Side-chain swaps in a minibinder against an IstB-like ATP-binding protein

A lone tryptophan stands on a helix beside the strands that form the binding site on this target, an IstB-like ATP-binding domain-containing protein from Corynebacterium. Its partner here was an 88-residue minibinder. All structures and outcomes below were computed, and no affinity was measured.

Target sequence: MRFFRTDTLANQLMVLRYDDTARMEFLQDLHLADVLVLDDFLTTPIDAATAHQLLNILAEREHRGSTIVTSQFTPDEWYKSIPDAVIAESILNRLVVGAEIITLQGPNMRLEATTK

Starting binder: SSDEKIVEELLKKLNPNIVIKRPPGKSIEEVAEIMLDGVEEMLEKGEDVSESVIKALGAYMKAGKLPPKLMKKFLRILKKYLEKKKKQ

A model of the two together, with the target as the first chain:
Amino acid sequence: MRFFRTDTLANQLMVLRYDDTARMEFLQDLHLADVLVLDDFLTTPIDAATAHQLLNILAEREHRGSTIVTSQFTPDEWYKSIPDAVIAESILNRLVVGAEIITLQGPNMRLEATTK
Amino acid sequence: SSDEKIVEELLKKLNPNIVIKRPPGKSIEEVAEIMLDGVEEMLEKGEDVSESVIKALGAYMKAGKLPPKLMKKFLRILKKYLEKKKKQ
């Protein structure tokens, strides 16, 4: 299992763009992880370079690994934080289509009131 | 109890949307078990466990997605996690 805050992942990919060996090793680790967790997904907008790299990671993981995303925003709202509509659609198709979506505000608002 | 307050505080800070993308043939139970095993291994090695991984597992439990055997394992791991946080 690998875990990243999404902003930390984006910064690491930016740092590694000038070191091909370290970048390929890091990407291989992301591609092969049985479970990848991305936390605080798109709380901060990402740039186009980061969006392209994220799409490639998700494409390489397709049909191989499980990806879990946590976010303050719904998938419908993620388009606002991804700076190219074609890339945004491709990312969302790989994360959301056929995925299970759990919204803690809806069904779990009842749980917060019950536990008090 | 202090444990109930800790769980409530964690849930208040939990990101409200969780998306789980699984490959064909990989069940949610298999994903949850991999996460539980990963967290348990990190705790046994003395590594810091991400609060967000614990929260994602807690969201599965709250949404009724964990089978009873995995829920028992989660509660055991959560107790270990909370005990380590209290000692720090």
């Amino acid at each position: 299992m690998r875990f990243f805050r999404t902003d930390t992942l984006a910064n690491q990919l930016m740092v590694l763009r000038y070191d091909d060996t370290a970048r390929m090793e890091f990407l291989q680790d992301l591609h092969l992880a049985d479970v990848l967790v991305l936390d605080d997904f798109l709380t901060t907008p990402i740039d186009a370079a980061t969006a392209h790299q994220l799409l490639n990671i998700l494409a390489e993981r397709e049909h191989r690994g499980s990806t879990i995303v946590t976010s303050q925003f719904t998938p419908d709202e993620w388009y606002k934080s991804i700076p190219d509509a074609v890339i945004a659609e491709s990312i969302l198709n790989r994360l959301v289509v056929g995925a299970e979506i759990i919204t803690l505000q809806g069904p779990n608002m009842r749980l917060e009131a019950t536990t008090k | 109890s202090s444990d109930e307050k800790i769980v409530e505080e964690l849930l208040k800070k939990l990101n409200p949307n969780i998306v789980i993308k699984r490959p064909p043939g990989k069940s949610i139970e298999e994903v949850a078990e991999i996460m539980l095993d990963g967290v348990e291994e990190m705790l046994e090695k003395g590594e810091d466990v991400s609060e967000s991984v614990i929260k994602a597992l807690g969201a599965y439990m709250k949404a009724g997605k964990l089978p009873p055997k995995l829920m028992k394992k989660f509660l055991r791991i959560l107790k270990k996690y909370l005990e380590k946080k209290k000692k720090q």

In the starting model, the binder's strand, residues 15 to 21, paired through its backbone with two target segments, T67 to S71 and E100 to L104. The binder's second and third helices covered the neighbouring surface. Each mutant was made from the best design so far, called the reference, and compared with it.

(1) The swap I18V, in the binder's strand, was predicted to leave affinity for the target as it was. Isoleucine and valine both formed a backbone hydrogen bond with target I102. Both are β-branched and suit a strand, so the missing methyl group apparently mattered little. The starting design remained the reference.

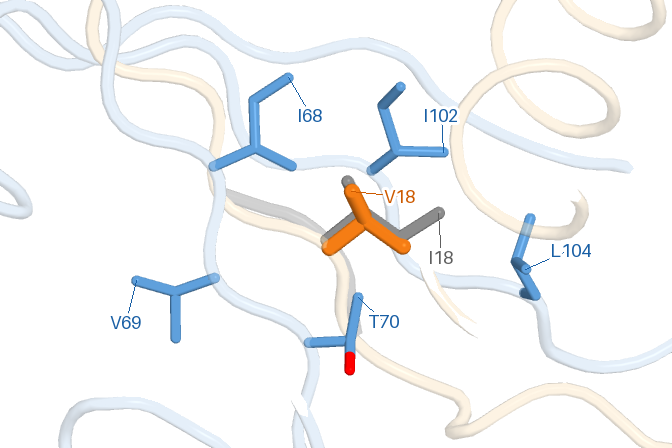
I18V near target I68, V69, T70, I102 and L104, with the old side chain in gray, the new one in orange and target residues in blue. Each close-up shows one of several predicted models, with close polar atoms joined by dashes; the description keeps to bonds found in a majority of the models.

(2) Versus the reference, the mutant with V19L in the strand and K62R in the third helix bound equally well in the model. L19 kept the backbone pairing with target V69 and the contact with the tryptophan, W78, and also reached target L95, V96, A99 and I101. R62 lay against target M109, whereas the lysine had no regular partner. The wider contact brought no evident benefit, and neither swap was kept.

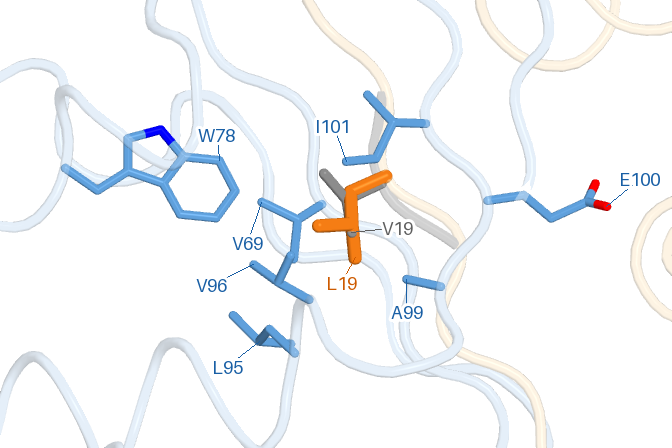
V19L among target V69, W78, L95, V96, A99 and I101.

(3) For L14H, in the loop before the strand, the predicted strength of binding grew greatly. The leucine had rested on target L104, while the histidine made no lasting contact. Nearby, binder N15 gave up hydrogen bonds to target D39, D40 and T70 and moved against L104. Binder S50 gained a hydrogen bond to target D39, and binder S52 met target T70. Removing the leucine may have let this region settle differently, although the contacts do not explain so large a gain. This mutant became the reference.

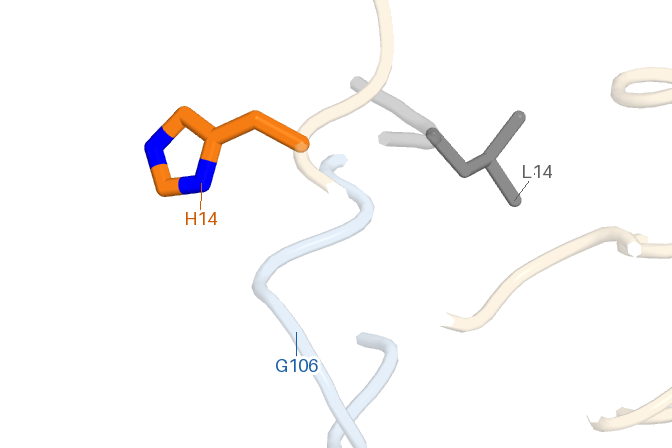
L14H near target G106, with the old binder laid onto the new pose.

(4) With H14N in the loop and P16H in the strand, the target was expected to find the binder an unchanged partner. N14 grazed target L104. Binder P16 had only brushed the target, whereas H16 lay against L104 and formed a backbone hydrogen bond with it. Binder L11 and K55 also reached that leucine. These additions yielded no net advantage, and the reference stood.

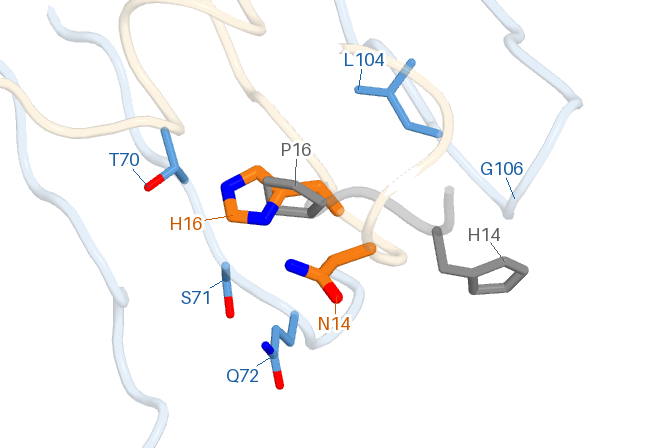
P16H and H14N beside target T70, S71, Q72, L104 and G106.

(5) For S52R and G64Y, both in the third helix, the computed verdict was a gain. Binder S52 had touched target T70; the longer, positively charged arginine formed salt bridges with target D39 and D40, despite the like charge of target R5 nearby. Binder G64 had offered no stable contact, while the tyrosine lay against target E100 and L111. Charge pairing and added surface coverage could each have helped, and this mutant did not separate them. Both swaps entered the reference.

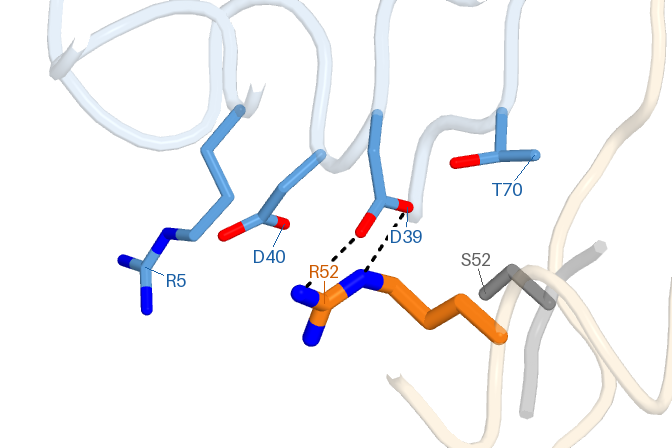
S52R with target R5, D39, D40 and T70.

(6) The strand swaps N17Q and K21F probably impaired binding, and by a wide margin according to the prediction. Both positions kept their backbone pairing. However, the side chain of binder N17 had made hydrogen bonds to the target backbone at S71, Q72 and F73, and the longer glutamine made none of them. Binder K21 had bonded to the backbone of target V97 and rested on A99; phenylalanine, whose ring cannot donate such a bond, lay against target T67, R94 and L95. Either loss could have been costly, and the pair was dropped.

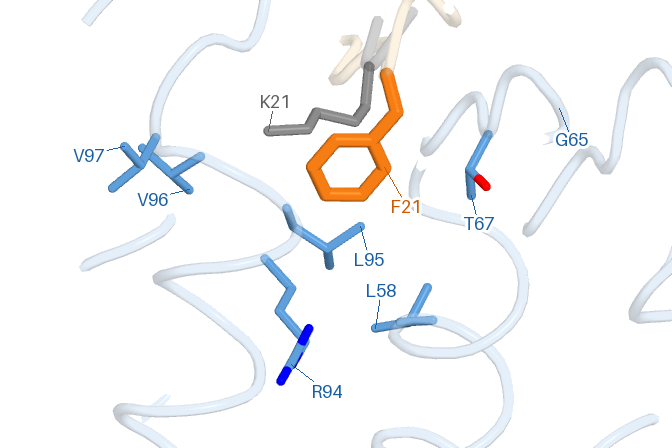
K21F near target T67, R94, L95 and V97.

(7) N15Y and K21N, at opposite ends of the strand, weakened predicted affinity. Y15 touched target L104 as the asparagine had. N21 bonded to the target backbone at R94 and L95, abandoning the lysine's contacts with V97 and A99, and binder N17 lost its side-chain bond to target S71. Asparagine may have been too short to stand in for lysine, though the tyrosine could have shared the blame. The reference was retained.

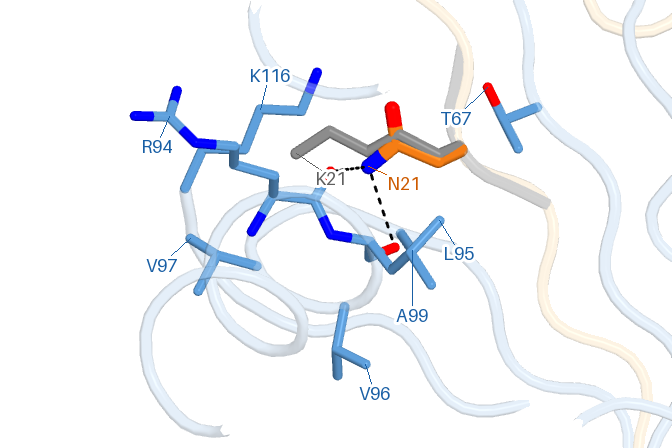
K21N near target T67, R94, L95, V97 and A99.

(8) Compared with the reference, K26R, in the loop after the strand, was modelled to bind equally well. Lysine had skimmed target R64 and S66, and arginine skimmed target D34 and S66. An exchange of similar charges at the rim of the interface evidently changed little, and it was not carried forward.

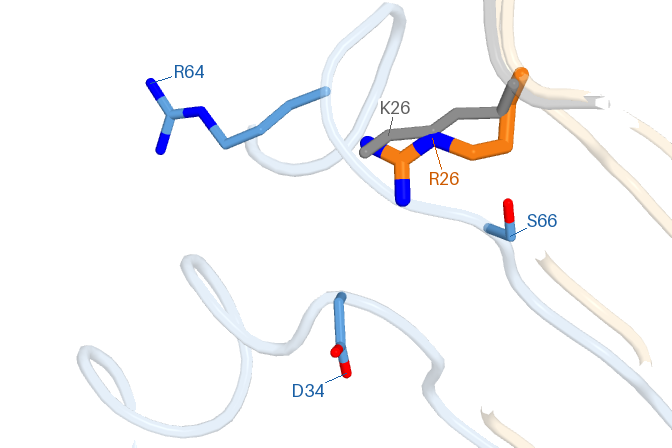
K26R beside target D34, R64 and S66.

(9) For the I34F mutant, altered in the second helix, the computed strength of binding persisted. Isoleucine had touched target D34 and V35, and phenylalanine kept only the contact with V35. The ring seemed to be accommodated without finding anything more to grip, so isoleucine stayed.

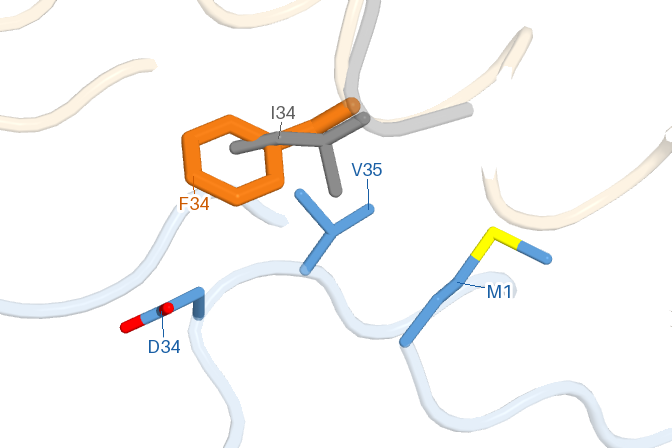
I34F with target M1, D34 and V35.

(10) With R52L in its third helix, the binder was predicted to be a looser partner for the target. Leucine still lay against target D40 and also met T70 and S71, but the salt bridges to D39 and D40 were gone. Binder N17 also lost side-chain bonds to the backbone of target S71 and Q72. This single swap suggested that nonpolar contact was a poor substitute for positive charge beside the aspartates. Arginine was kept.

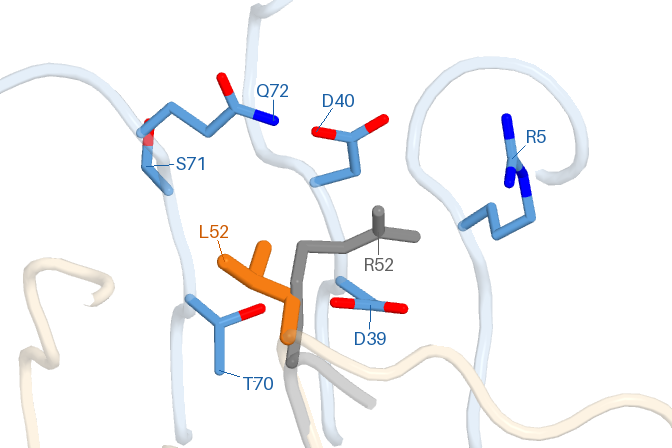
R52L among target R5, D39, D40, T70 and S71.

(11) On V53I, also in the third helix, the modelled verdict was neutral. Both side chains rested on target F3 and D39. The extra methyl group found no new partner, and the reference did not change.

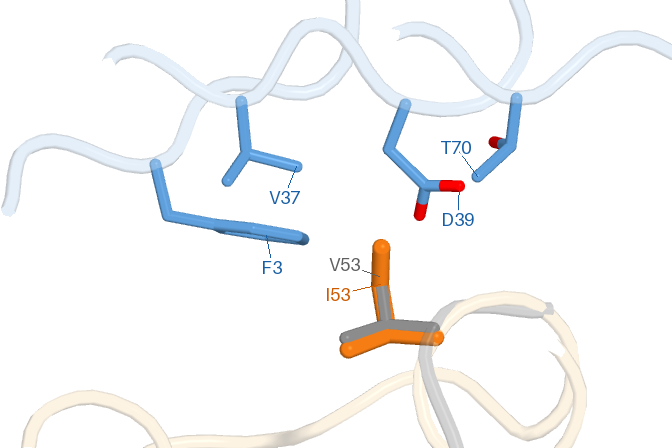
V53I beside target F3, V37, D39 and T70.

(12) K21R in the strand, combined with R52L in the third helix, was predicted to impair binding severely. L52 again forfeited the salt bridges to target D39 and D40. R21 preserved the hydrogen bond to the backbone of target V97, but left A99 and engaged R94 and L95. The loss exceeded that of R52L alone, which implied a further cost from K21R, at least in this pairing. Like phenylalanine and asparagine, arginine traded target A99 for R94, so the fit of lysine may have mattered beyond its charge. Neither swap was adopted.

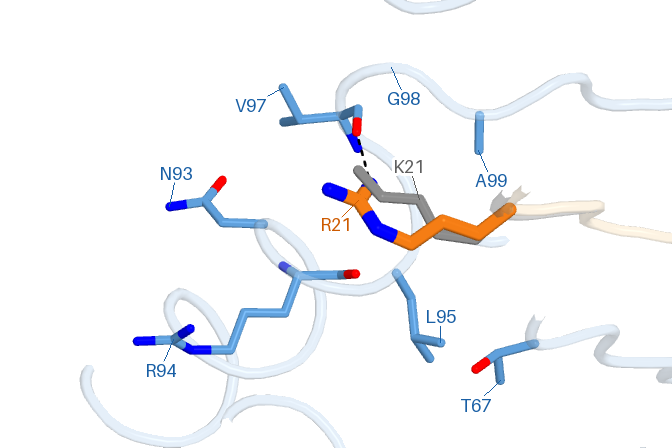
K21R near target T67, R94, L95, V97 and A99.

(13) I34H, in the second helix, left the expected affinity as it was. Histidine, like phenylalanine before it, held on to target V35 and let go of target D34. The position thus appeared to tolerate a polar ring as well as a nonpolar one. The reference kept its isoleucine.

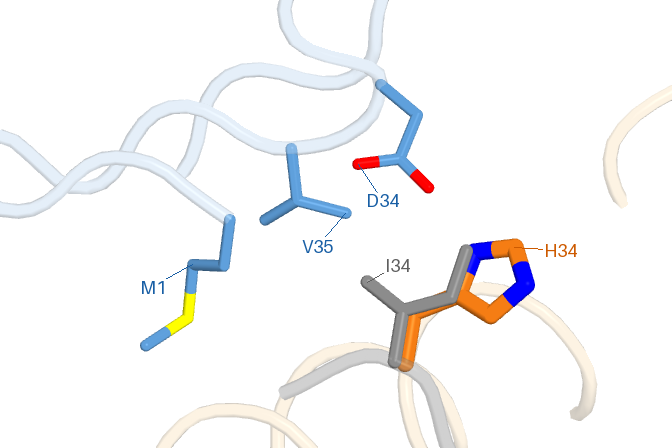
I34H with target M1, D34 and V35.

(14) Versus the reference, the strand mutant P16L bound better in the prediction. Proline, which lacks a backbone NH, had made only glancing contact with target T70, S71 and I102. Leucine formed a backbone hydrogen bond with target L104 and nestled against it, while binder K13 paired with the backbone of target G106. Extended pairing was a plausible contributor, but H16 had made the same bond to L104 in mutant 4 without a gain. Leucine's nonpolar side chain, or the different residues around it, may have made the difference. P16L joined the reference.

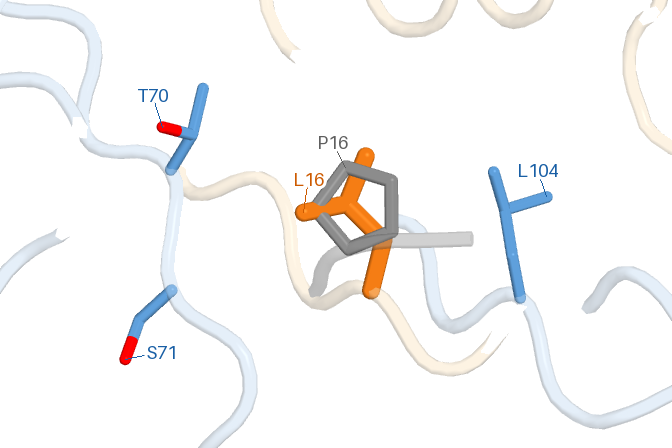
P16L beside target T70, S71 and L104.

(15) For V53A, in the third helix, the predicted strength of binding held steady. Alanine still reached target F3. Elsewhere, binder V31 and M35 drew away from target I68, and binder A59 met target L104. Together with V53I, this suggested that size mattered little among the aliphatic residues tried here. Valine remained.

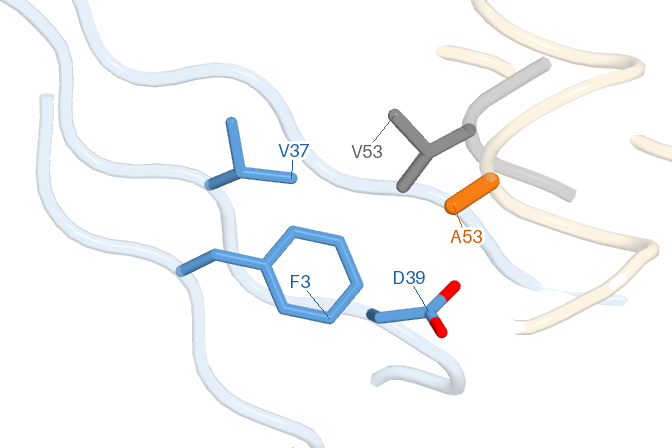
V53A beside target F3, V37 and D39.

(16) With K55V and K62L in the third helix, the target was expected to find the binder a tighter partner. Binder K55 had no settled contact, and valine just reached target L104. L62 lay against target M109, as the lysine had. Further off, binder L11 met target L104, binder K12 met target P107, and binder N15 bonded to the backbone of target G106 as binder K13 released it. Replacing charged side chains may have suited this nonpolar stretch of the target, but neither swap was tested alone. Both passed into the reference.

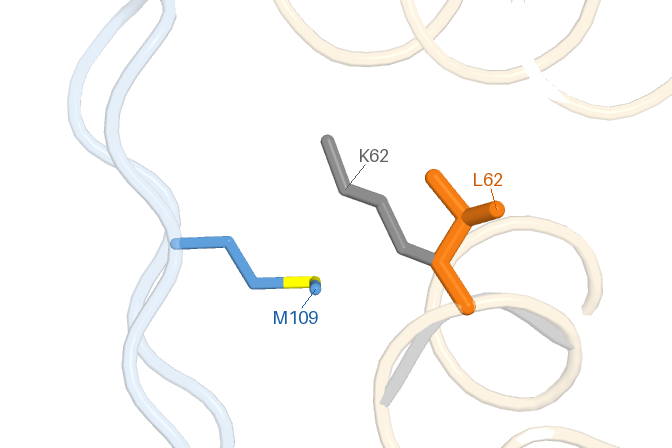
K62L next to target M109.

(17) For H14F and P23K, in the loops flanking the strand, the computed verdict was neutral. By this stage binder H14 shared a backbone hydrogen bond with target G106, and phenylalanine preserved it. Binder P23 had rested on target H63, G65 and S66; lysine lay along target R64 and G65 and bonded through its backbone to S66. One loop kept its contact and the other seemingly made an even trade, so the reference stood.

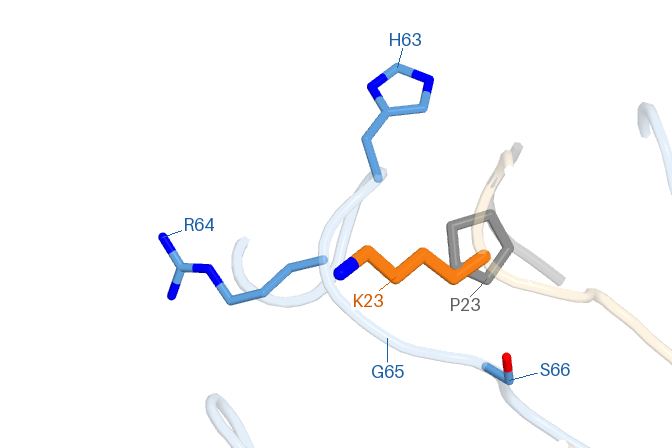
P23K along target H63, R64, G65 and S66.

The best design was mutant 16, which carried L14H, P16L, S52R, K55V, K62L and G64Y. It was predicted to bind far better than the start, and its interface was modelled with confidence.

Final binder: SSDEKIVEELLKKHNLNIVIKRPPGKSIEEVAEIMLDGVEEMLEKGEDVSERVIVALGAYMLAYKLPPKLMKKFLRILKKYLEKKKKQ

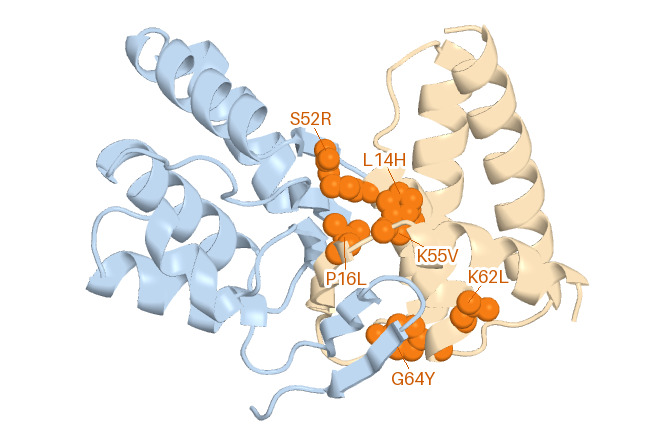
The final complex, with the target in pale blue, the binder in pale orange and the side chains that differ from the start as orange spheres.

For this target, the predictions favored a binder strand whose residues 16 to 21 paired with both target segments. Along it they favored leucine over proline at position 16, with aliphatic residues at 18, 19 and 20 facing target I102, W78 and I68. They also favored keeping binder N17 and K21, whose side chains bonded to the target backbone. Every mutant that replaced either fared worse, although each carried a second swap. In the preceding loop, histidine at 14 did far better than leucine, and asparagine and phenylalanine matched histidine in double mutants.

On the binder's third helix, the predictions favored arginine at 52 beside target D39 and D40. With less certainty about the individual swaps, they favored nonpolar residues at 55 and 62 near target L104 and M109, and tyrosine at 64 against target E100 and L111. Binder positions 18, 26, 34 and 53 tolerated the swaps tried but gained nothing from them. The choices to avoid, on this computed evidence, were leucine at 14 or 52, proline at 16, and disturbance of the polar side chains at 17 and 21.